The site on this Clostridium DUF6877 family protein poses a mixed chemical problem. Its largely helical surface sets aromatic and aliphatic side chains beside arginines and a lysine, so a binder must cover oily patches without stranding nearby charges. No binder here has been made or assayed; structures and binding effects alike are predictions.

Target sequence: MNKQEKIIQIENIDDLINYSDRVPTVILQDVEKRIGDYLAMGGSYNDPYLKQQFRFINNYFKRYGITEK

Starting antibody Fv: VH: QVQLVQSGGEVKKPGASVKVSCKASGYNLLLYEISWVRQAPGQGLEWMGWIHEGFKAKNYEQKFQGRVTMTTDTSTGTAYMELRSLTSDDTAVYYCARLNPDFLYAGYTGGIDVWGQGTTVTVSS VL: DIQLTQSPDSLAVSLGERATINCKSSQSLYDSDNKINYLAWYQQKPGQPPKLLIYWASTRASGVPDRFSGSGSGTDFTLTISSLQAEDVAVYYCQQNLNAYETFGGGTKVDIK

Modelled complex:
Amino acid sequence: MNKQEKIIQIENIDDLINYSDRVPTVILQDVEKRIGDYLAMGGSYNDPYLKQQFRFINNYFKRYGITEK
Amino acid sequence: QVQLVQSGGEVKKPGASVKVSCKASGYNLLLYEISWVRQAPGQGLEWMGWIHEGFKAKNYEQKFQGRVTMTTDTSTGTAYMELRSLTSDDTAVYYCARLNPDFLYAGYTGGIDVWGQGTTVTVSS
Amino acid sequence: DIQLTQSPDSLAVSLGERATINCKSSQSLYDSDNKINYLAWYQQKPGQPPKLLIYWASTRASGVPDRFSGSGSGTDFTLTISSLQAEDVAVYYCQQNLNAYETFGGGTKVDIK
Repeated sequence: MNKQEKIIQIENIDDLINYSDRVPTVILQDVEKRIGDYLAMGGSYNDPYLKQQFRFINNYFKRYGITEK
Repeated sequence: QVQLVQSGGEVKKPGASVKVSCKASGYNLLLYEISWVRQAPGQGLEWMGWIHEGFKAKNYEQKFQGRVTMTTDTSTGTAYMELRSLTSDDTAVYYCARLNPDFLYAGYTGGIDVWGQGTTVTVSS
Repeated sequence: DIQLTQSPDSLAVSLGERATINCKSSQSLYDSDNKINYLAWYQQKPGQPPKLLIYWASTRASGVPDRFSGSGSGTDFTLTISSLQAEDVAVYYCQQNLNAYETFGGGTKVDIK
């Protein structure tokens, strides 16, 4: 796969911010609330729970062929 | 309650077009992929394509490319499927259906959990 | 493209006996990234839309009785009804959703013997 066809991968919060315009607003809001609630309860940015939220978005990108521009 | 309610049955002549509506209620149409599946009399299920309005994504089965258009109207929460250049082979019950995303493994892989009641389209000369 | 072949085309089973339906895929339905087989099973009764029974090969959908179970991996999958009830008379379909296409099997009609 060349750079034009590389499927977007979210690996951290910075990636989520950088690609937020590629995620439908209602889906993004749901993910952001889940992450925010988790961190407020004492969770960490490096915990598996955050990676699960990123995988959730990445599976959408894979299915719908959402690539880097 | 989550529902997909389809428009009523239609009788068409060969060469005409049909546009079936599918009104979503009880959930946000922008969140879910909607598939269109048909079933000819006495036959199995045949996938026609899907649309996801939130991602602005569509995919049509090859045999329907050029004859089918799937759209949505987000102001009414309604999905549409238009099939053109009808022949008697297009006589079938047409279903709209929602693909269920499992939030642990998202990507619309949890199967089709909500089906419309079906719309019978009869194409006869 | 992925083809699904169901067998048998029809079967008749006595009340309370086991019904077994097979679905074979032309390609593996296993996704190693998510560790999921993207295979679902549906029940369709006359005059009704299909109803989801099983997804991810073996996960029972909400509200589906325990007598329905799915098994298999890769290319070979099975739907089992452990003790057939009268309300289980229907046509059963497998479906793959691994790629951007949603392929259905040809269906298996289950009747009371």

Numbering is sequential along each chain. Binder residues are marked VH or VL, and unmarked residues belong to the target. Each mutant is built from and compared with the parent, the best design so far.

## Mutant 1: VH Y105L, A106G, Y108I

In CDR-H3, VH Tyr105 grazes Arg55 and Asn59, VH Ala106 rests on Phe56 with a backbone hydrogen bond to Asn59, and VH Tyr108 lies against Arg63. Together, the edits are predicted to improve binding, and all are carried forward. VH Leu105 now supplies the backbone bond, VH Gly106 makes little contact, and VH Ile108 meets Asn59. Smaller side chains may let the loop settle, though no single edit can be credited.

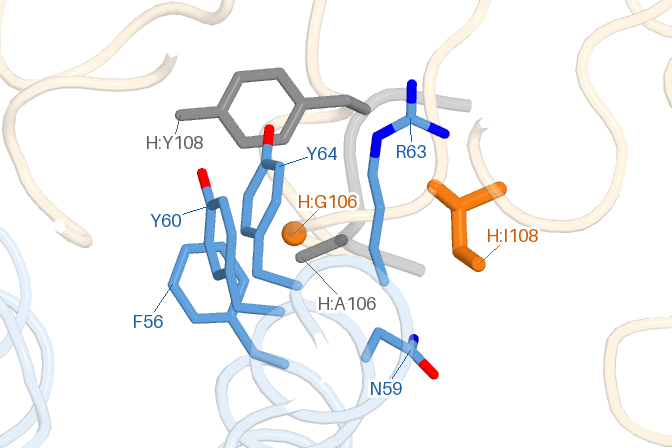
VH A106G and Y108I near Phe56, Asn59 and Arg63, with old side chains gray, new ones orange and target residues blue. These views use one predicted model apiece and draw its polar contacts as dashes; a bond that most other predictions lack is treated as absent in the text.

## Mutant 2: VH G54I

VH Gly54, in CDR-H2, only brushes Pro24. The G54I form is predicted to perform far worse than the parent. Isoleucine reaches Pro24, but VH Leu31 loses Val26 and Ile27, suggesting that the branched side chain disrupts neighboring packing.

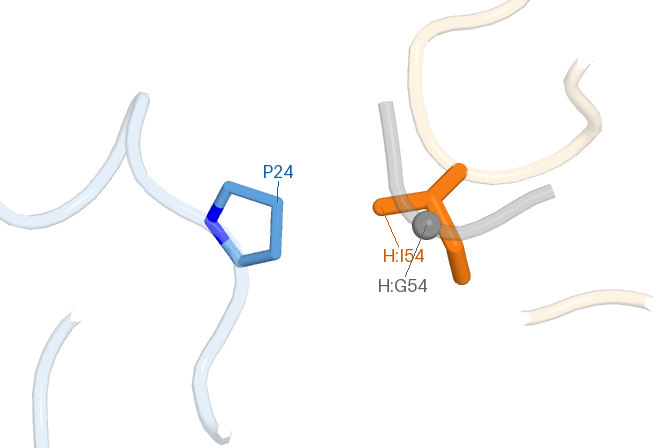
VH G54I beside Pro24.

## Mutant 3: VH L31M, F103P

VH Leu31, in CDR-H1, covers Val26 and Ile27, while VH Phe103 leans on Arg34. Predicted target engagement improves, making this the parent. Methionine keeps only Val26, and proline skims Arg34 and Phe56. Contacts do not explain the gain, although proline may steady CDR-H3.

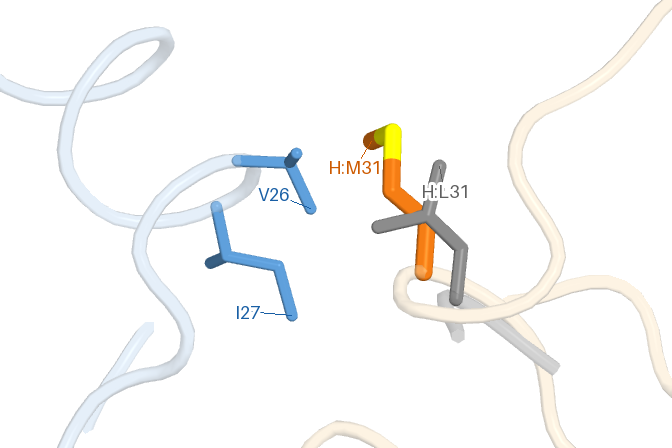
VH L31M beside Val26 and Ile27.

## Mutant 4: VH F55Y, G107S, I108V

VH Phe55 nestles among Pro24, Ile27, Tyr60, Phe61, Tyr64 and Ile66. VH Gly107 lies loosely near Phe56, Asn59, Tyr60 and Arg63, and VH Ile108 contacts Asn59. Under these edits, computed affinity hardly moves, so the parent stays. Tyrosine retains the ring's partners, serine touches little, and valine adds Phe56 and Tyr60. Conservative changes seem tolerated, at least in combination.

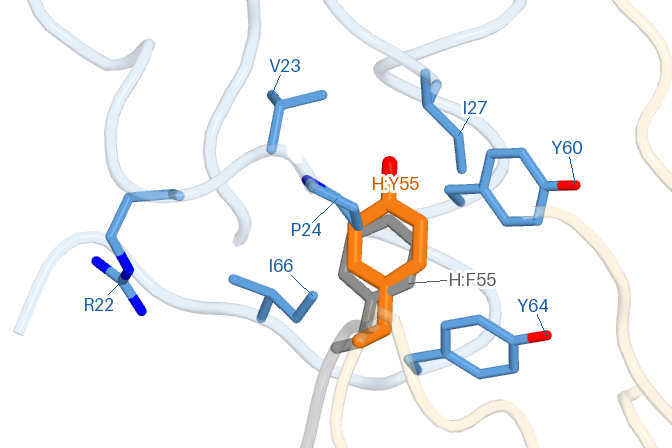
VH F55Y among Pro24, Ile27, Tyr60, Tyr64 and Ile66.

## Mutant 5: VH L30I, D102M, P103Y

All three positions make only glancing contact: VH Leu30 with Val26, VH Asp102 with Phe56, and VH Pro103 with Arg34 and Phe56. The combination is expected to impair binding. None of the replacements finds a firm partner, and VL Asn34 loses a hydrogen bond to Arg55. That loss, or removing proline's constraint, may be responsible.

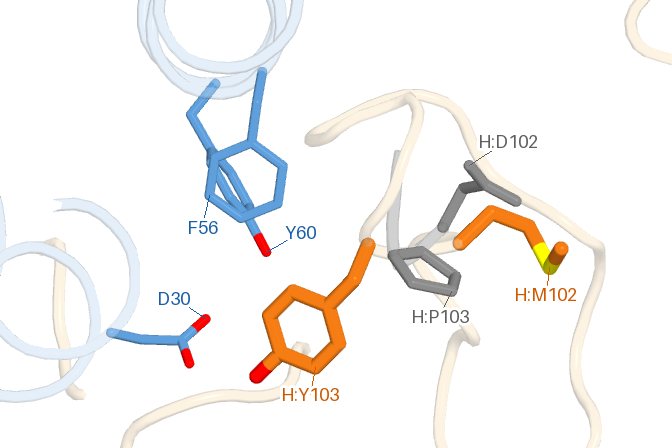
VH P103Y and D102M near Asp30, Phe56 and Tyr60.

## Mutant 6: VH E33Y

VH Glu33, in CDR-H1, forms a salt bridge with Arg63 and both hydrogen-bonds to and presses against Tyr64. The E33Y form is expected to fare far worse than the parent. No reliable binding arrangement emerges, plausibly because a bulky, neutral ring cannot replace the carboxylate.

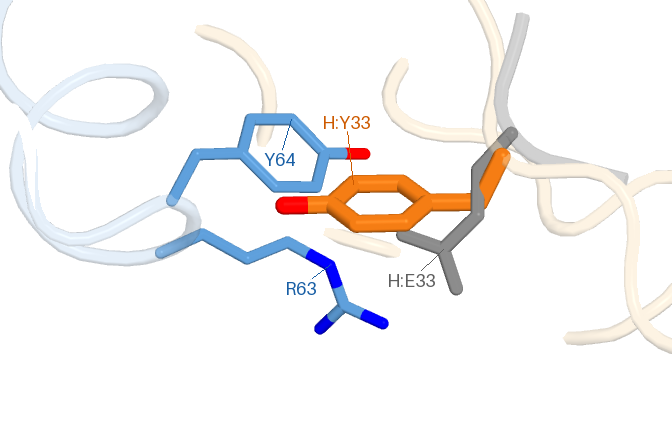
VH E33Y, laid onto the parent's pose, beside Arg63 and Tyr64.

## Mutant 7: VH G106Y

VH Gly106 sits lightly against Phe56 and Tyr60. With tyrosine here, modelled target engagement is reduced. The ring does contact Phe56, so contacts alone do not explain the loss; its rigid bulk may suit the loop poorly.

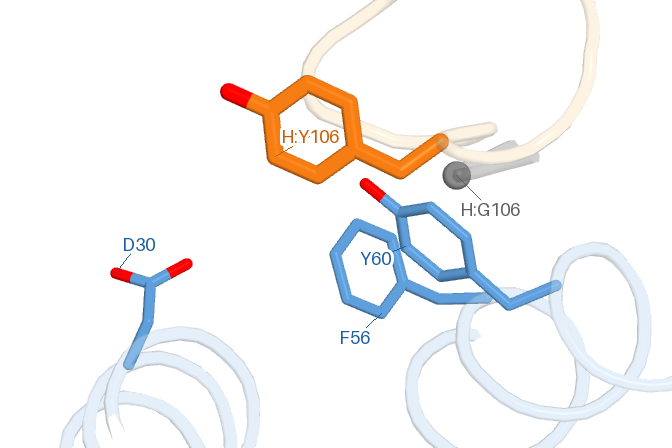
VH G106Y near Asp30, Phe56 and Tyr60.

## Mutant 8: VH E33K

This edit reverses the charge of VH Glu33, the partner of Arg63 and Tyr64. Predicted affinity falls steeply. Lysine still lies against Tyr64 but makes neither polar bond, and VH Ala57 loses Tyr64. Repulsion from Arg63 is a likely contributor.

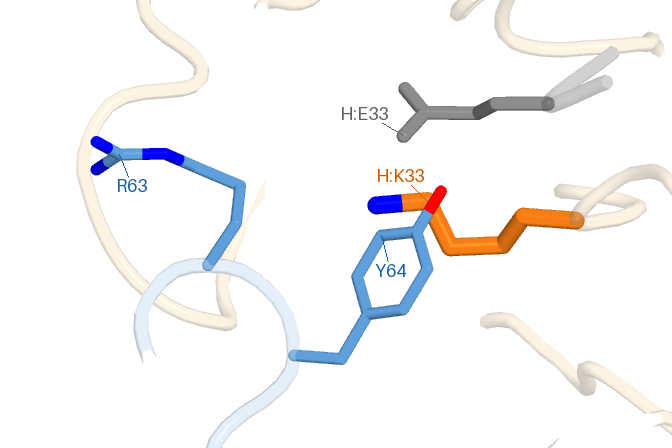
VH E33K beside Arg63 and Tyr64.

## Mutant 9: VH M31V

VH Met31 rests on Val26. M31V is predicted to make little difference to binding and is not kept. Valine touches both Val26 and Ile27, suggesting that this patch accepts different aliphatic shapes.

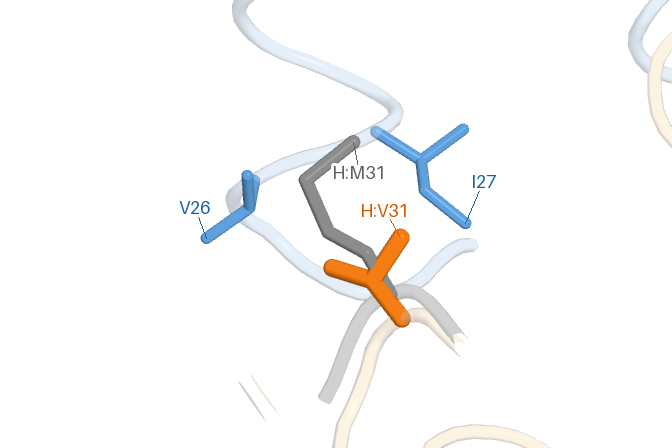
VH M31V beside Val26 and Ile27.

## Mutant 10: VH E33D

This edit shortens VH Glu33, which bonds to Arg63 and Tyr64, by one methylene. The E33D form is predicted to perform worse than the parent. Aspartate keeps both bonds, but VL Asn97 loses its hydrogen bond to Arg63. Glutamate's reach may hold the arginine where both chains can engage it.

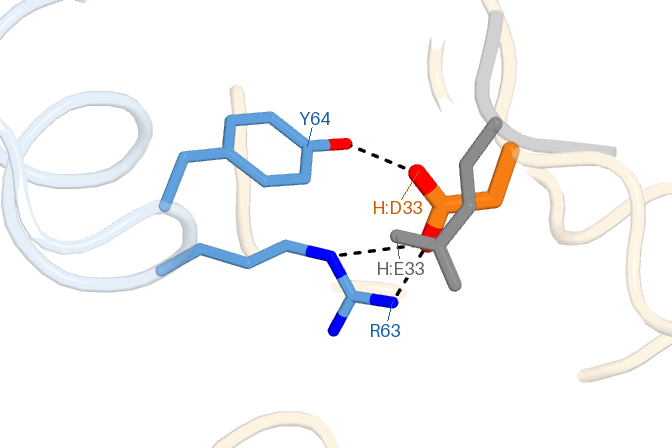
VH E33D beside Arg63 and Tyr64.

## Mutant 11: VH F55H

VH Phe55 occupies the hydrophobic cluster around Pro24, Tyr60 and Tyr64. With histidine, computed target engagement drops sharply. The complex has no dependable predicted arrangement. A smaller, more polar ring presumably serves this cluster less well than phenylalanine or tyrosine.

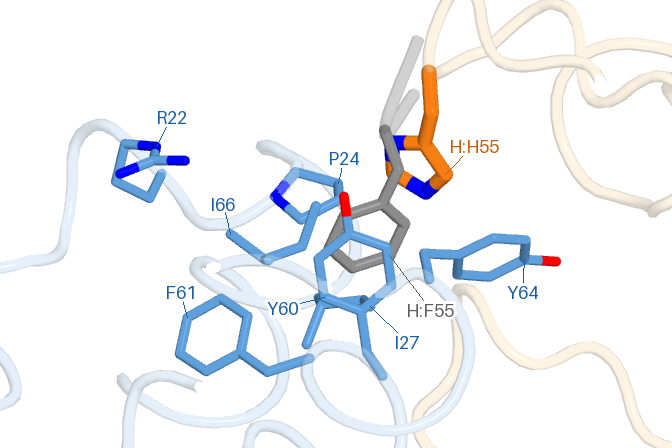
VH F55H with Pro24, Ile27, Tyr60, Phe61, Tyr64 and Ile66.

## Mutant 12: VH L104I

VH Leu104 skims Gln52 and Phe56. Under L104I, predicted affinity stays about level, and the parent is retained. Isoleucine sits more firmly on Gln52, but covering this polar side chain apparently earns little.

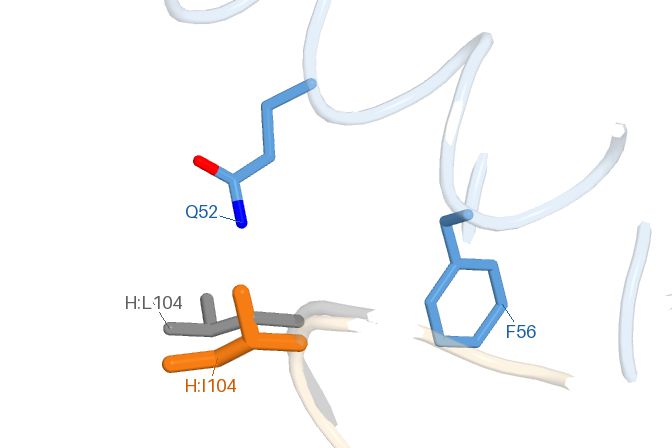
VH L104I near Gln52 and Phe56.

## Mutant 13: VH L99F, L104V

VH Leu99 grazes Arg63, as VH Leu104 does Gln52 and Phe56. The pair is expected to leave binding much the same and is set aside. Phenylalanine remains marginal and valine contacts Gln52. VH Pro101 gains Tyr60 while VL Asn97 loses its bond to Arg63, changes that may offset each other.

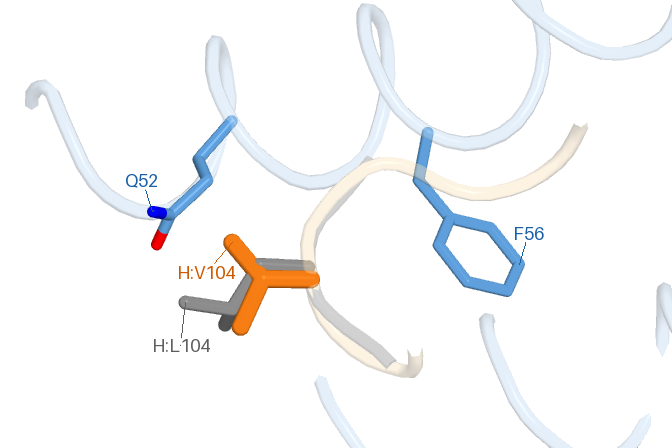
VH L104V near Gln52 and Phe56.

## Mutant 14: VH G106E

VH Gly106 has only slight contact with Phe56 and Tyr60. The G106E form is modelled on a par with the parent, which stays. Glutamate lies along Gln52 and Arg55, with a salt bridge to Arg55 and a backbone bond to Asn59. Unlike tyrosine, it finds a charged partner, but shedding water and losing glycine's flexibility may cancel the benefit.

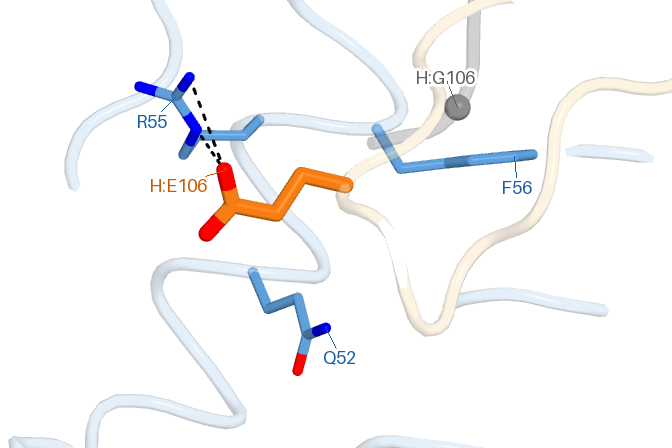
VH G106E near Gln52, Arg55 and Phe56, with the parent laid onto the new pose.

## Mutant 15: VH F55I, L99F

VH Phe55 fills its hydrophobic cluster, and VH Leu99 just reaches Arg63. Predicted target engagement is greatly reduced. The binder shifts, and although VH Phe99 now lies against Arg63, VH Ile55 misses Ile27, Phe61 and Ile66. Since L99F is tolerated in mutant 13, losing the broad ring at VH 55 is the likelier cause.

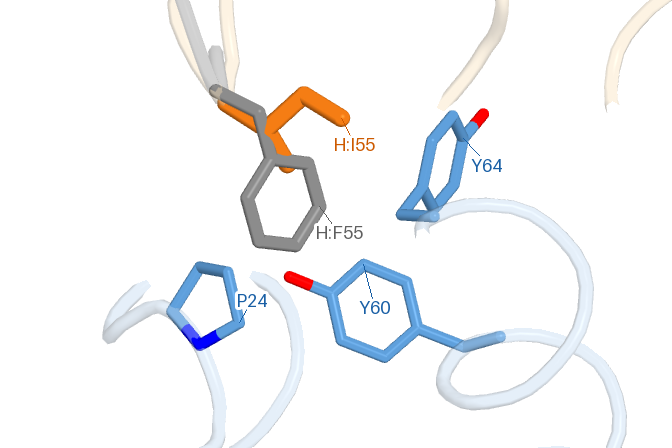
VH F55I near Pro24, Tyr60 and Tyr64, with the parent laid onto the new pose.

## Mutant 16: VH L104F, L105Y

VH Leu104 brushes Gln52 and Phe56, while VH Leu105 lies on Arg55 and bonds through its backbone to Asn59. Computed affinity is essentially unchanged, and neither edit is kept. Phenylalanine meets Gln52 and tyrosine preserves both interactions, consistent with a backbone bond that accommodates either side chain.

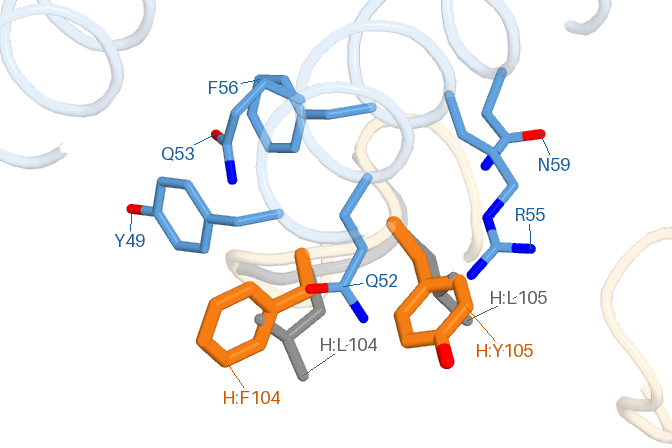
VH L104F and L105Y near Gln52, Arg55, Phe56 and Asn59.

## Mutant 17: VH G107L

VH Gly107 hovers near Phe56, Asn59, Tyr60 and Arg63. G107L is predicted to improve binding and is carried forward. Leucine settles against Arg55, VL Asn34 gains packing and a backbone bond there, and the VH Pro103 backbone bonds to Gln53. Leucine may cover the arginine's aliphatic stem, which the short serine in mutant 4 does not reach.

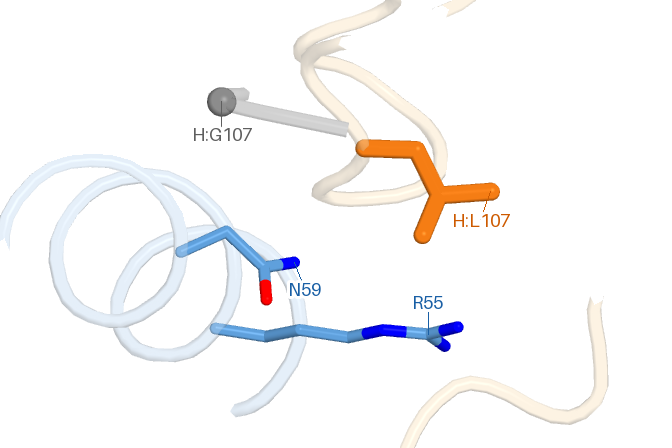
VH G107L near Arg55 and Asn59, with the parent laid onto the new pose.

## The resulting design

Mutant 17 is the best overall, carrying VH L31M, F103P, Y105L, A106G, G107L and Y108I. It is predicted to bind far better than the starting antibody, with a confidently modelled interface.

Final sequence: VH: QVQLVQSGGEVKKPGASVKVSCKASGYNLLMYEISWVRQAPGQGLEWMGWIHEGFKAKNYEQKFQGRVTMTTDTSTGTAYMELRSLTSDDTAVYYCARLNPDPLLGLITGGIDVWGQGTTVTVSS VL: DIQLTQSPDSLAVSLGERATINCKSSQSLYDSDNKINYLAWYQQKPGQPPKLLIYWASTRASGVPDRFSGSGSGTDFTLTISSLQAEDVAVYYCQQNLNAYETFGGGTKVDIK

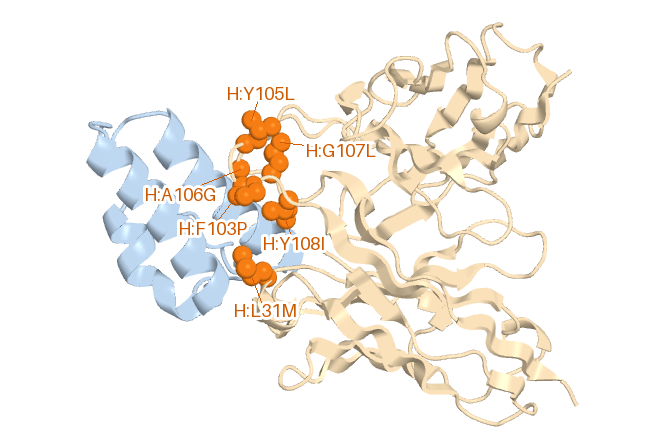
The final complex, with the target pale blue, the binder pale orange and side chains that differ from the start as orange spheres.

## What this target wants

The predictions favor two anchors. One is phenylalanine, or perhaps tyrosine, at VH 55 in the hydrophobic cluster, with VH Trp50, His52 and Ala57 also surrounding Tyr64. The other is glutamate at VH 33, engaging Arg63 and Tyr64. VL Asp31 and Asp33 pair with Lys62, and VL Asn34 and Asn97 add hydrogen bonds, although these positions are never varied.

In CDR-H3, the predictions favor leucine at VH 107 against Arg55. They also support proline at VH 103, glycine at VH 106 and an aliphatic residue at VH 108 over Phe56 and Asn59, though these arrive in combinations. VH 31 and 104 accept several hydrophobic side chains.

The changes to avoid, by these predictions, are shortening, neutralizing or reversing the acid at VH 33, histidine or isoleucine at VH 55, isoleucine at VH 54, and tyrosine at VH 106. An added contact, even a salt bridge, does not guarantee better predicted binding.